The binder in these trials covers a patch of strands and loops on translation machinery-associated protein 20 from Tritrichomonadida, where aromatic and other nonpolar side chains lie among charged ones. All structures and changes in binding described here are computational predictions, not experimental observations.

Target sequence: MFNKWSINMVKRRANLKTSLANKLKESAIKSIPRLEEIIDEVFPKKKPVIIHHLGDHVTMYSVDGQPILVQLGDGTIFPFLKLPIEYPGLLRSVYCYDEAVCALIRGADLMARGTWGVDDTFQVGEIVQVCLMGEKTPFAVGMMTMPGEEILERNDGGAVKVFHILKDGLWEAKSV

Starting binder: RSFSLMKKNGKYYIRVAIGDGKYEDIEISEEVIDKFFELVSYMKSKGFKGKFTEEEAKKIIEFIKELAKQ

Predicted complex (target, then binder):
């Protein structure tokens, strides 16, 4: 999603009013339930939340120049990859075979045949992290597009729509 | 694929392909998952690409079964 994006493509930025910041937190916790456990660390009460308009109805939210959340035009909210890296357990993991990485870096979704590790309780629309087989540190964030039990039955098709991946333009932005 | 990790009905399994579209599913406890990940990382460092020979699969199944007995 951000392979050709750069920070100079931000259209507009502003402080997010407190009431809107509270609504953002509520919506984010619905998408990322475990975010509630770290919400005051990620969004300190004494620091403003900055909204960045990226075009095409995509917004990014930051604190102290650090990207925290991205919201898509359809309302989907996902975290900046650094967040699940720094807070293990924030997102459930889908594990992929190493050979899937090249396709994901090129902007492809993770296919069911490329999954190495999965939970039968995954539901379509769930925000997840992607890890290499045998690794606990994620390299991507995305959304389930196939139920976990269907992946276990080795169905062909897309399993995870990848939004954000290590070394993309969002990751390469040092300060926003 | 030669093997994969599954969480199914709250339990962890390692699935190993045994030929003719059949699999052996070996239940492991949550406590041994870290050791299993260490094994996978070691195999990758030695050039493992996700497939076993028949002889390698037999050895891996025996090792996983011993790991599961902890």
């Amino acid at each position: 999603m951000f392979n050709k994006w750069s920070i100079n493509m931000v259209k507009r930025r502003a402080n997010l009013k407190t009431s809107l910041a509270n609504k953002l937190k509520e919506s984010a916790i619905k998408s990322i339930p475990r975010l509630e456990e770290i919400i005051d660390e990620v969004f300190p009460k004494k620091k403003p939340v900055i909204i960045h308009h990226l075009g095409d109805h995509v917004t990014m939210y930051s604190v102290d120049g650090q990207p925290i959340l991205v919201q898509l035009g359809d309302g989907t909210i996902f975290p900046f990859l650094k967040l699940p890296i720094e807070y293990p357990g924030l997102l459930r993991s889908v594990y992929c075979y190493d050979e899937a990485v090249c396709a994901l870096i090129r902007g492809a979704d993770l296919m069911a045949r490329g999954t190495w590790g999965v939970d039968d309780t995954f539901q379509v629309g769930e925000i997840v992290q992607v890890c290499l087989m045998g690794e606990k540190t994620p390299f991507a964030v995305g959304m389930m597009t196939m139920p976990g039990e269907e992946i276990l039955e080795r169905n062909d098709g897309g399993a995870v729509k990848v939004f954000h991946i290590l070394k993309d333009g969002l990751w390469e932005a040092k300060s926003v | 694929r030669s093997f994969s990790l599954m969480k199914k009905n709250g339990k962890y399994y390692i699935r190993v392909a045994i030929g003719d579209g059949k699999y052996e599913d070996i239940e492991i406890s949550e406590e041994v998952i870290d050791k299993f990940f260490e094994l996978v990382s070691y195999m990758k460092s030695k050039g493992f690409k996700g497939k076993f020979t028949e002889e390698e699969a037999k050895k891996i199944i025996e090792f996983i079964k011993e790991l599961a007995k902890q």

The binder has 70 residues, so every higher residue number belongs to the target. The binder's first strand pairs with the target backbone at Trp116, Val118 and Asp120, while its first helix covers Trp116 and the loop from Met133 to Lys136. Each trial alters the incumbent, the best design so far, and is judged against it.

## Trial 1: S4N+M6L

In the binder's first strand, Ser4 rests against the target's Trp116 and Met6 against Leu152. The pair of substitutions is predicted to be beneficial, and both are kept.

Asn4 hydrogen-bonds to Tyr97 and to the backbone of Thr115 and Trp116, and also touches Leu152, as does Leu6. The amide's new bonds plausibly explain the gain, although neither substitution is tested alone.

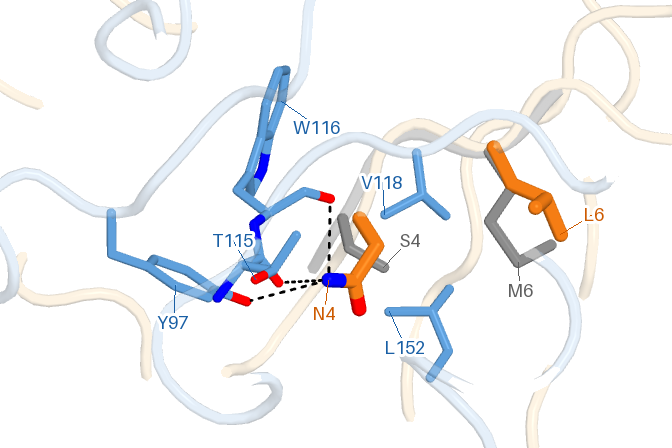
S4N+M6L near target Tyr97, Thr115, Trp116 and Leu152, with old side chains gray, new ones orange and target residues blue. These views use one predicted model apiece and draw its polar contacts as dashes; some don't hold up in repeat predictions, and the text doesn't count them.

## Trial 2: E31K+S41N+E62K

Ser41, in the first helix, hydrogen-bonds to the backbone of the target's Gly134. Glu31 and Glu62, one in each helix, have no lasting target contact. The predicted effect is positive, and all three join the incumbent.

Asn41 keeps the bond and adds packing against Gly134, while the binder's Lys44 loses a salt bridge to Glu135. The new lysines stay clear of the target, but the added positive charge may suit its acidic residues.

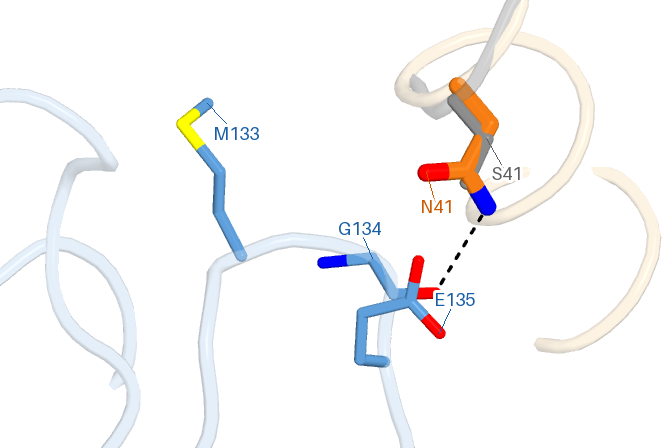
S41N beside target Met133, Gly134 and Glu135.

## Trial 3: K44F

Lys44, in the first helix, lies against the target's Asp98 and Met133, forming a salt bridge with the former and a hydrogen bond to the backbone of the latter. The substitution is predicted to be strongly deleterious and is discarded.

Phe44 packs against the same residues but makes neither polar bond. The site probably needs what lysine combines: a nonpolar stem and a charged, hydrogen-bonding tip.

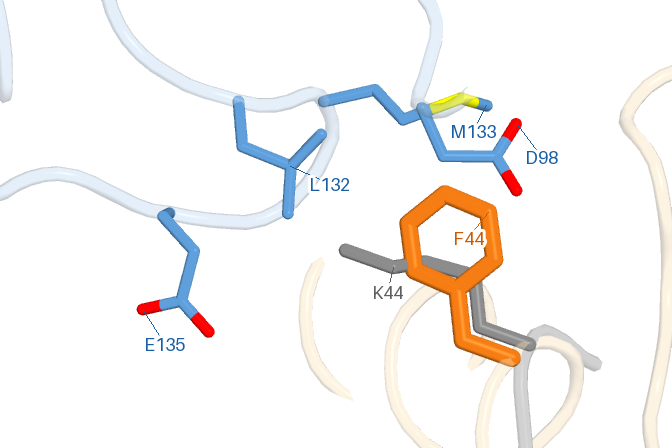
K44F with target Asp98, Leu132, Met133 and Glu135.

## Trial 4: L5M+N41K

Leu5, in the first strand, pairs with the backbone of the target's Trp116 and Val118 and packs on Trp116. Helical Asn41 bonds to the Gly134 backbone. Together the substitutions are predicted to be neutral, so the incumbent stands.

Met5 preserves the pairing and also reaches Tyr95. Lys41 gives up the hydrogen bond and lies against Gly134 and Glu135. A gain may offset a loss, or both changes may matter little.

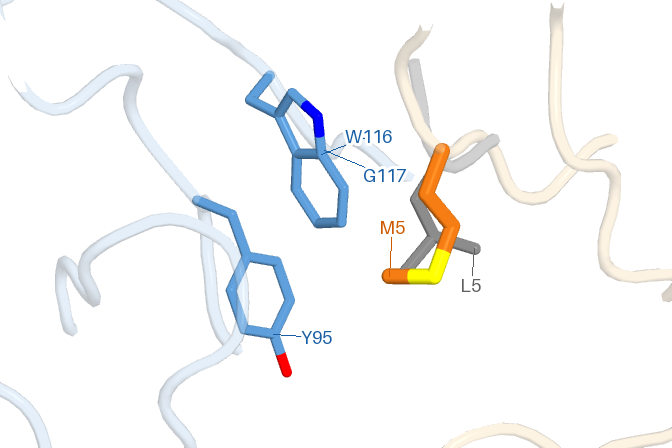
L5M beside target Tyr95, Trp116 and Gly117.

## Trial 5: G50I

Gly50, in the loop between the binder's helices, only grazes the target's Tyr97. Isoleucine here is predicted to be damaging and is not kept.

Ile50 merely brushes Glu99, while the binder's Phe3 and Asn4 lose their hydrogen bonds to Tyr97, and Asn4 its bond to Thr115. Glycine allows backbone angles that a branched residue resists, so a reshaped loop may disturb the strand.

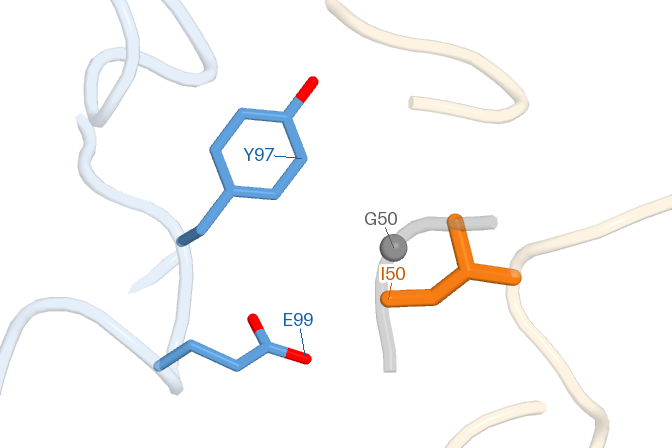
G50I near target Tyr97 and Glu99.

## Trial 6: I60L

Ile60 sits in the second helix, without stable contact with the target. The substitution is predicted to be advantageous and enters the incumbent.

Leu60 makes no stable contact either, so the interface offers no explanation. Leucine favors helices more than isoleucine does and may steady the binder's fold.

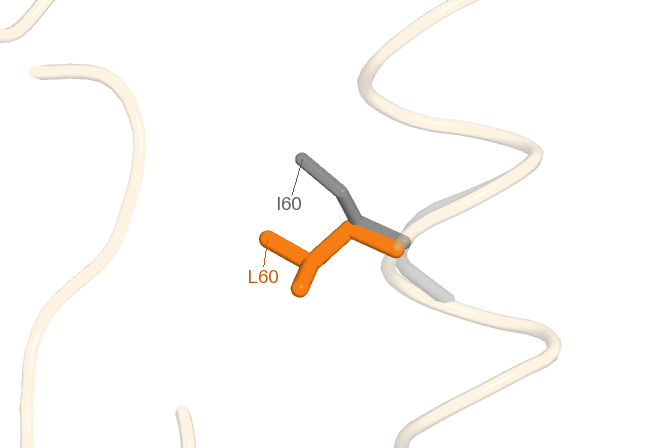
I60L, with no target residue close enough to draw.

## Trial 7: N4W+F37Q+N41R

Asn4 bonds to the target's Tyr97, Thr115 and Trp116, and Asn41 to Gly134. Phe37, in the first helix, packs across Tyr95, Trp116 and Gly134 to Lys136. The predicted effect is negative, and the set is dropped.

Trp4 keeps a bond to Tyr97 but none to the backbone. Gln37 bonds to Gly134 yet covers only that residue and Trp116. Arg41 adds a salt bridge to Glu135, while the binder's Arg15 loses one to Glu153. The new polar contacts apparently cannot repay the losses.

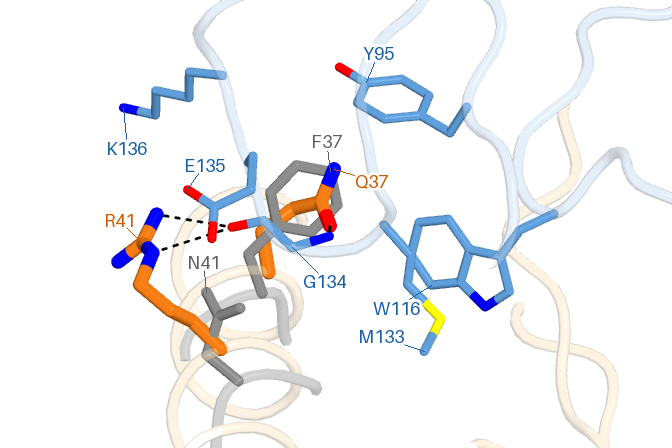
F37Q+N41R with target Tyr95, Trp116, Gly134, Glu135 and Lys136.

## Trial 8: L5V+V40R

Leu5 in the strand and Val40 in the helix both press on the target's Trp116, and Val40 also meets Met133 and Gly134. This pair is predicted to be severely damaging and is rejected.

No reliable bound arrangement emerges, so new contacts cannot be assigned. Valine shortens one nonpolar contact and arginine brings a bulky charge to another; either could be responsible.

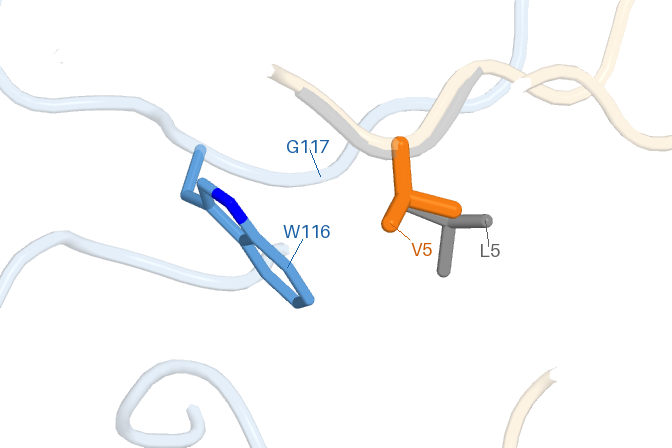
L5V near target Trp116 and Gly117.

## Trial 9: N4L+R15H+F37D+V40F

Asn4 supplies hydrogen bonds from the first strand, and Arg15, in the second, pairs with the target's Glu153. Phe37 and Val40 cover Trp116 and the Gly134 loop. The predicted effect is strongly negative, leaving the incumbent unchanged.

Leu4 only packs on Trp116, His15 loses the salt bridge, and Asp37 hardly reaches Gly134. Phe40 retains valine's partners, but the binder's Lys44 parts from Asp98. New bonds from the binder's Arg1 to Ala112 and Thr115 seem too little compensation for such widespread losses.

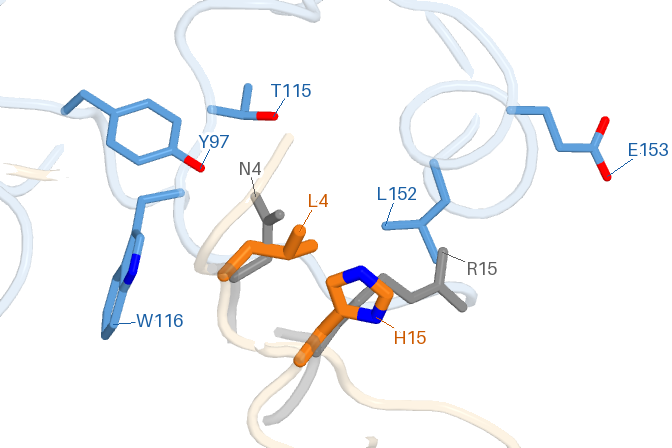
N4L+R15H with target Tyr97, Thr115, Trp116 and Glu153.

## Trial 10: K7V+N9E+F36A

Lys7, in the first strand, pairs with the backbone of the target's Val118 and Asp120 and lies against Asp119. Asn9, in the following loop, bonds to Asp120, and helical Phe36 packs on Trp116. The combination is predicted to be highly deleterious and is set aside.

Val7 maintains the pairing, but Glu9 scarcely touches Asp120 and Ala36 falls short of Trp116. Lost aromatic packing and a more negative charge beside two aspartates are both plausible causes.

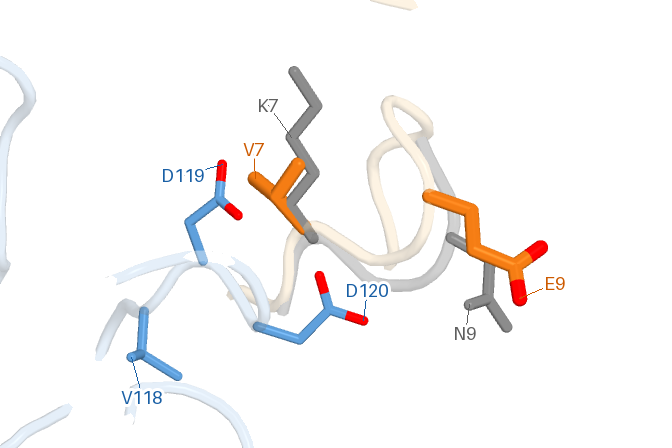
K7V+N9E alongside target Val118, Asp119 and Asp120.

## Trial 11: I61L

Ile61, in the second helix, has no persistent target contact. The substitution is predicted to be tolerated, with no clear gain, and is not adopted.

Leu61 also stays off the target. The same exchange helps one position earlier, suggesting that local packing matters beyond a general preference for helices.

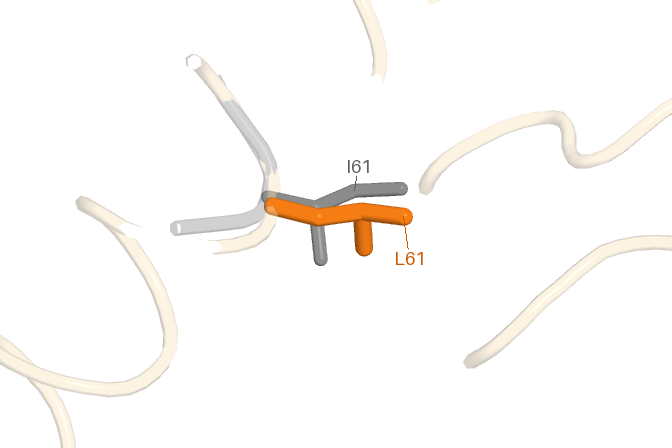
I61L, with no target residue near enough to show.

## Trial 12: N4R+F37L+F48Y

Asn4 bonds to the target's Tyr97, Thr115 and Trp116, Phe37 spans Tyr95 and the Gly134 loop, and loop residue Phe48 brushes Met133. These substitutions are predicted to be very damaging, and none is retained.

Arg4 bonds only to Thr115, Leu37 misses Tyr95 and Glu135, and Tyr48 remains marginal. The binder's Arg15 also loses Glu153. Fewer hydrogen bonds and narrower packing probably contribute.

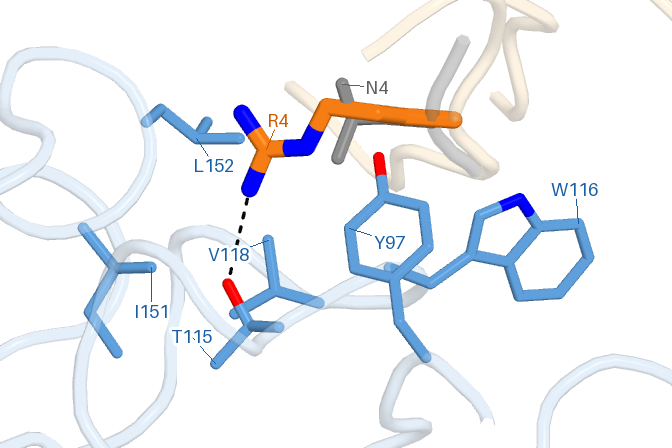
N4R near target Tyr97, Thr115, Trp116 and Leu152.

## Trial 13: R1K+L6I+L39Y+K59D

Arg1, at the binder's tip, grazes the target's Tyr97 and Arg113, and Leu6 packs on Leu152. Helical Leu39 and Lys59 have no regular target partners. The set is predicted to be deleterious, and the incumbent remains.

Ile6 still meets Leu152, and the other three make no steady contact. Asn4, though unchanged, loses Tyr97, Thr115 and Leu152, which suggests a shifted strand without identifying the cause.

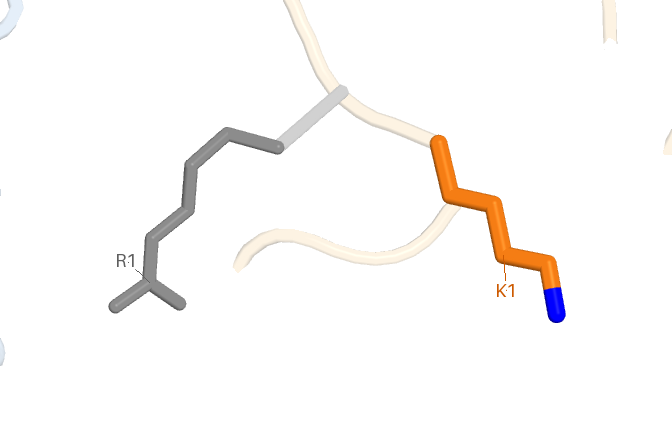
R1K, with the old binder overlaid on the new pose and no target residue close enough to draw.

## Trial 14: F36M+K49W

Phe36 packs from the first helix onto the target's Trp116, while loop residue Lys49 just reaches Glu99. The predicted effect is sharply negative, and both substitutions are dropped.

Met36 fails to hold Trp116. Trp49 settles on Met133 as the binder's Phe3 leaves it, so the added ring may simply replace an existing contact.

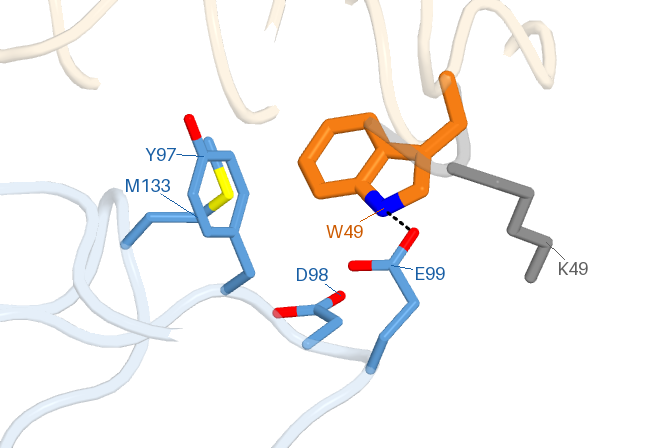
K49W with target Tyr97, Asp98, Glu99 and Met133.

## Trial 15: F36M+F37Y

Both phenylalanines of the first helix contact the target's Trp116, with Phe37 extending to Tyr95 and the Gly134 loop. The pair is predicted to be strongly deleterious and is not carried forward.

Tyr37 keeps most of its packing and gains a hydrogen bond to Tyr95, while Met36 again loses Trp116. Every replacement of Phe36 removes that contact and accompanies a large predicted decline, making it a likely cause, though never an isolated one.

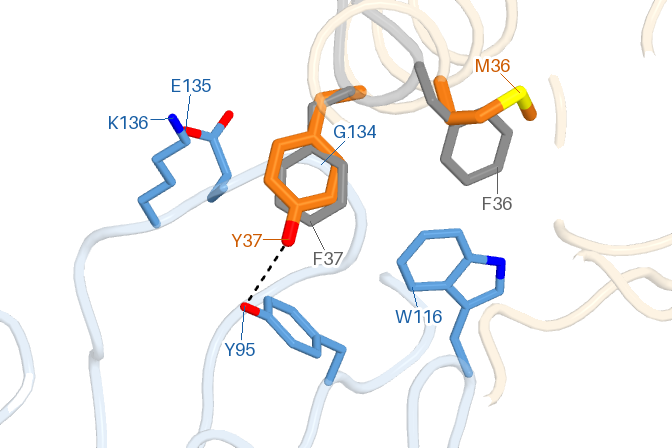
F36M+F37Y with target Tyr95, Trp116, Gly134 and Lys136.

## Trial 16: I14V+Y23K+L39Y+F52L

Tyr23, in the third strand, lightly touches the target's Glu153. Ile14 in the second strand, Leu39 in the first helix and Phe52 in a loop have no consistent target contact. The combination is predicted to be beneficial and becomes the incumbent.

None of the new residues holds the target, but the binder's Phe48 now packs on Met133. Repacking within the binder may be responsible. L39Y also appears in the unfavorable trial 13, so its own contribution is unclear.

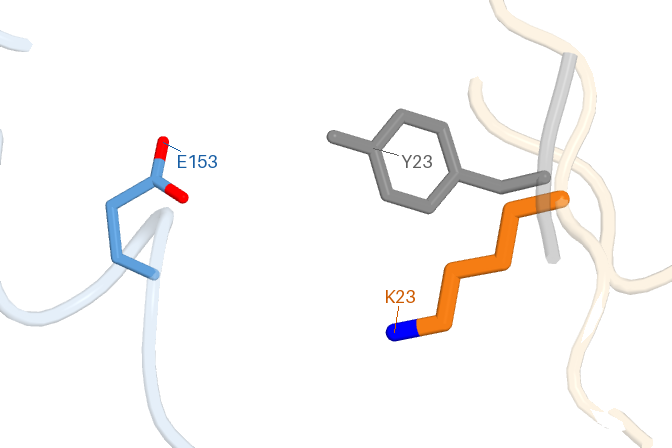
Y23K near target Glu153.

## The best design and its interface

The best design carries S4N+M6L+I14V+Y23K+E31K+L39Y+S41N+F52L+I60L+E62K. It is predicted to be far better than the start, with a confidently modelled interface.

Final binder: RSFNLLKKNGKYYVRVAIGDGKKEDIEISEKVIDKFFEYVNYMKSKGFKGKLTEEEAKKLIKFIKELAKQ

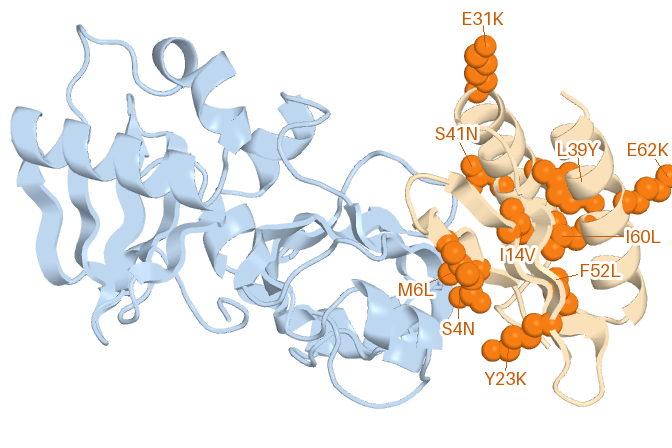
The final complex, with the target pale blue, the binder pale orange and side chains that differ from the start shown as orange spheres.

The predictions favor a binder strand, positions 3 to 7, paired with the target backbone from Trp116 to Asp120. They favor a nonpolar enclosure for the target's Trp116, formed by the binder's Phe3, Leu5, Phe36, Phe37 and Val40, with phenylalanine retained at 36 and 37. The binder's Leu6 and Phe48 add nonpolar cover for Leu152 and Met133.

Around this core, the preferred binder residues are small amides at 4 and 41, bonding to the target backbone, and lysine at 44, serving both Asp98 and Met133. Lys7 and Asp34 complement the target's Asp119 and Lys136.

The clearest substitutions to avoid are phenylalanine at 44 and isoleucine at 50. Evidence from combined substitutions also argues against replacing Asn4, Phe36 or Phe37, putting charge at 40, or adding an acid near the target's Asp120. Positions away from the interface still offer predicted gains, as leucine at 60 shows.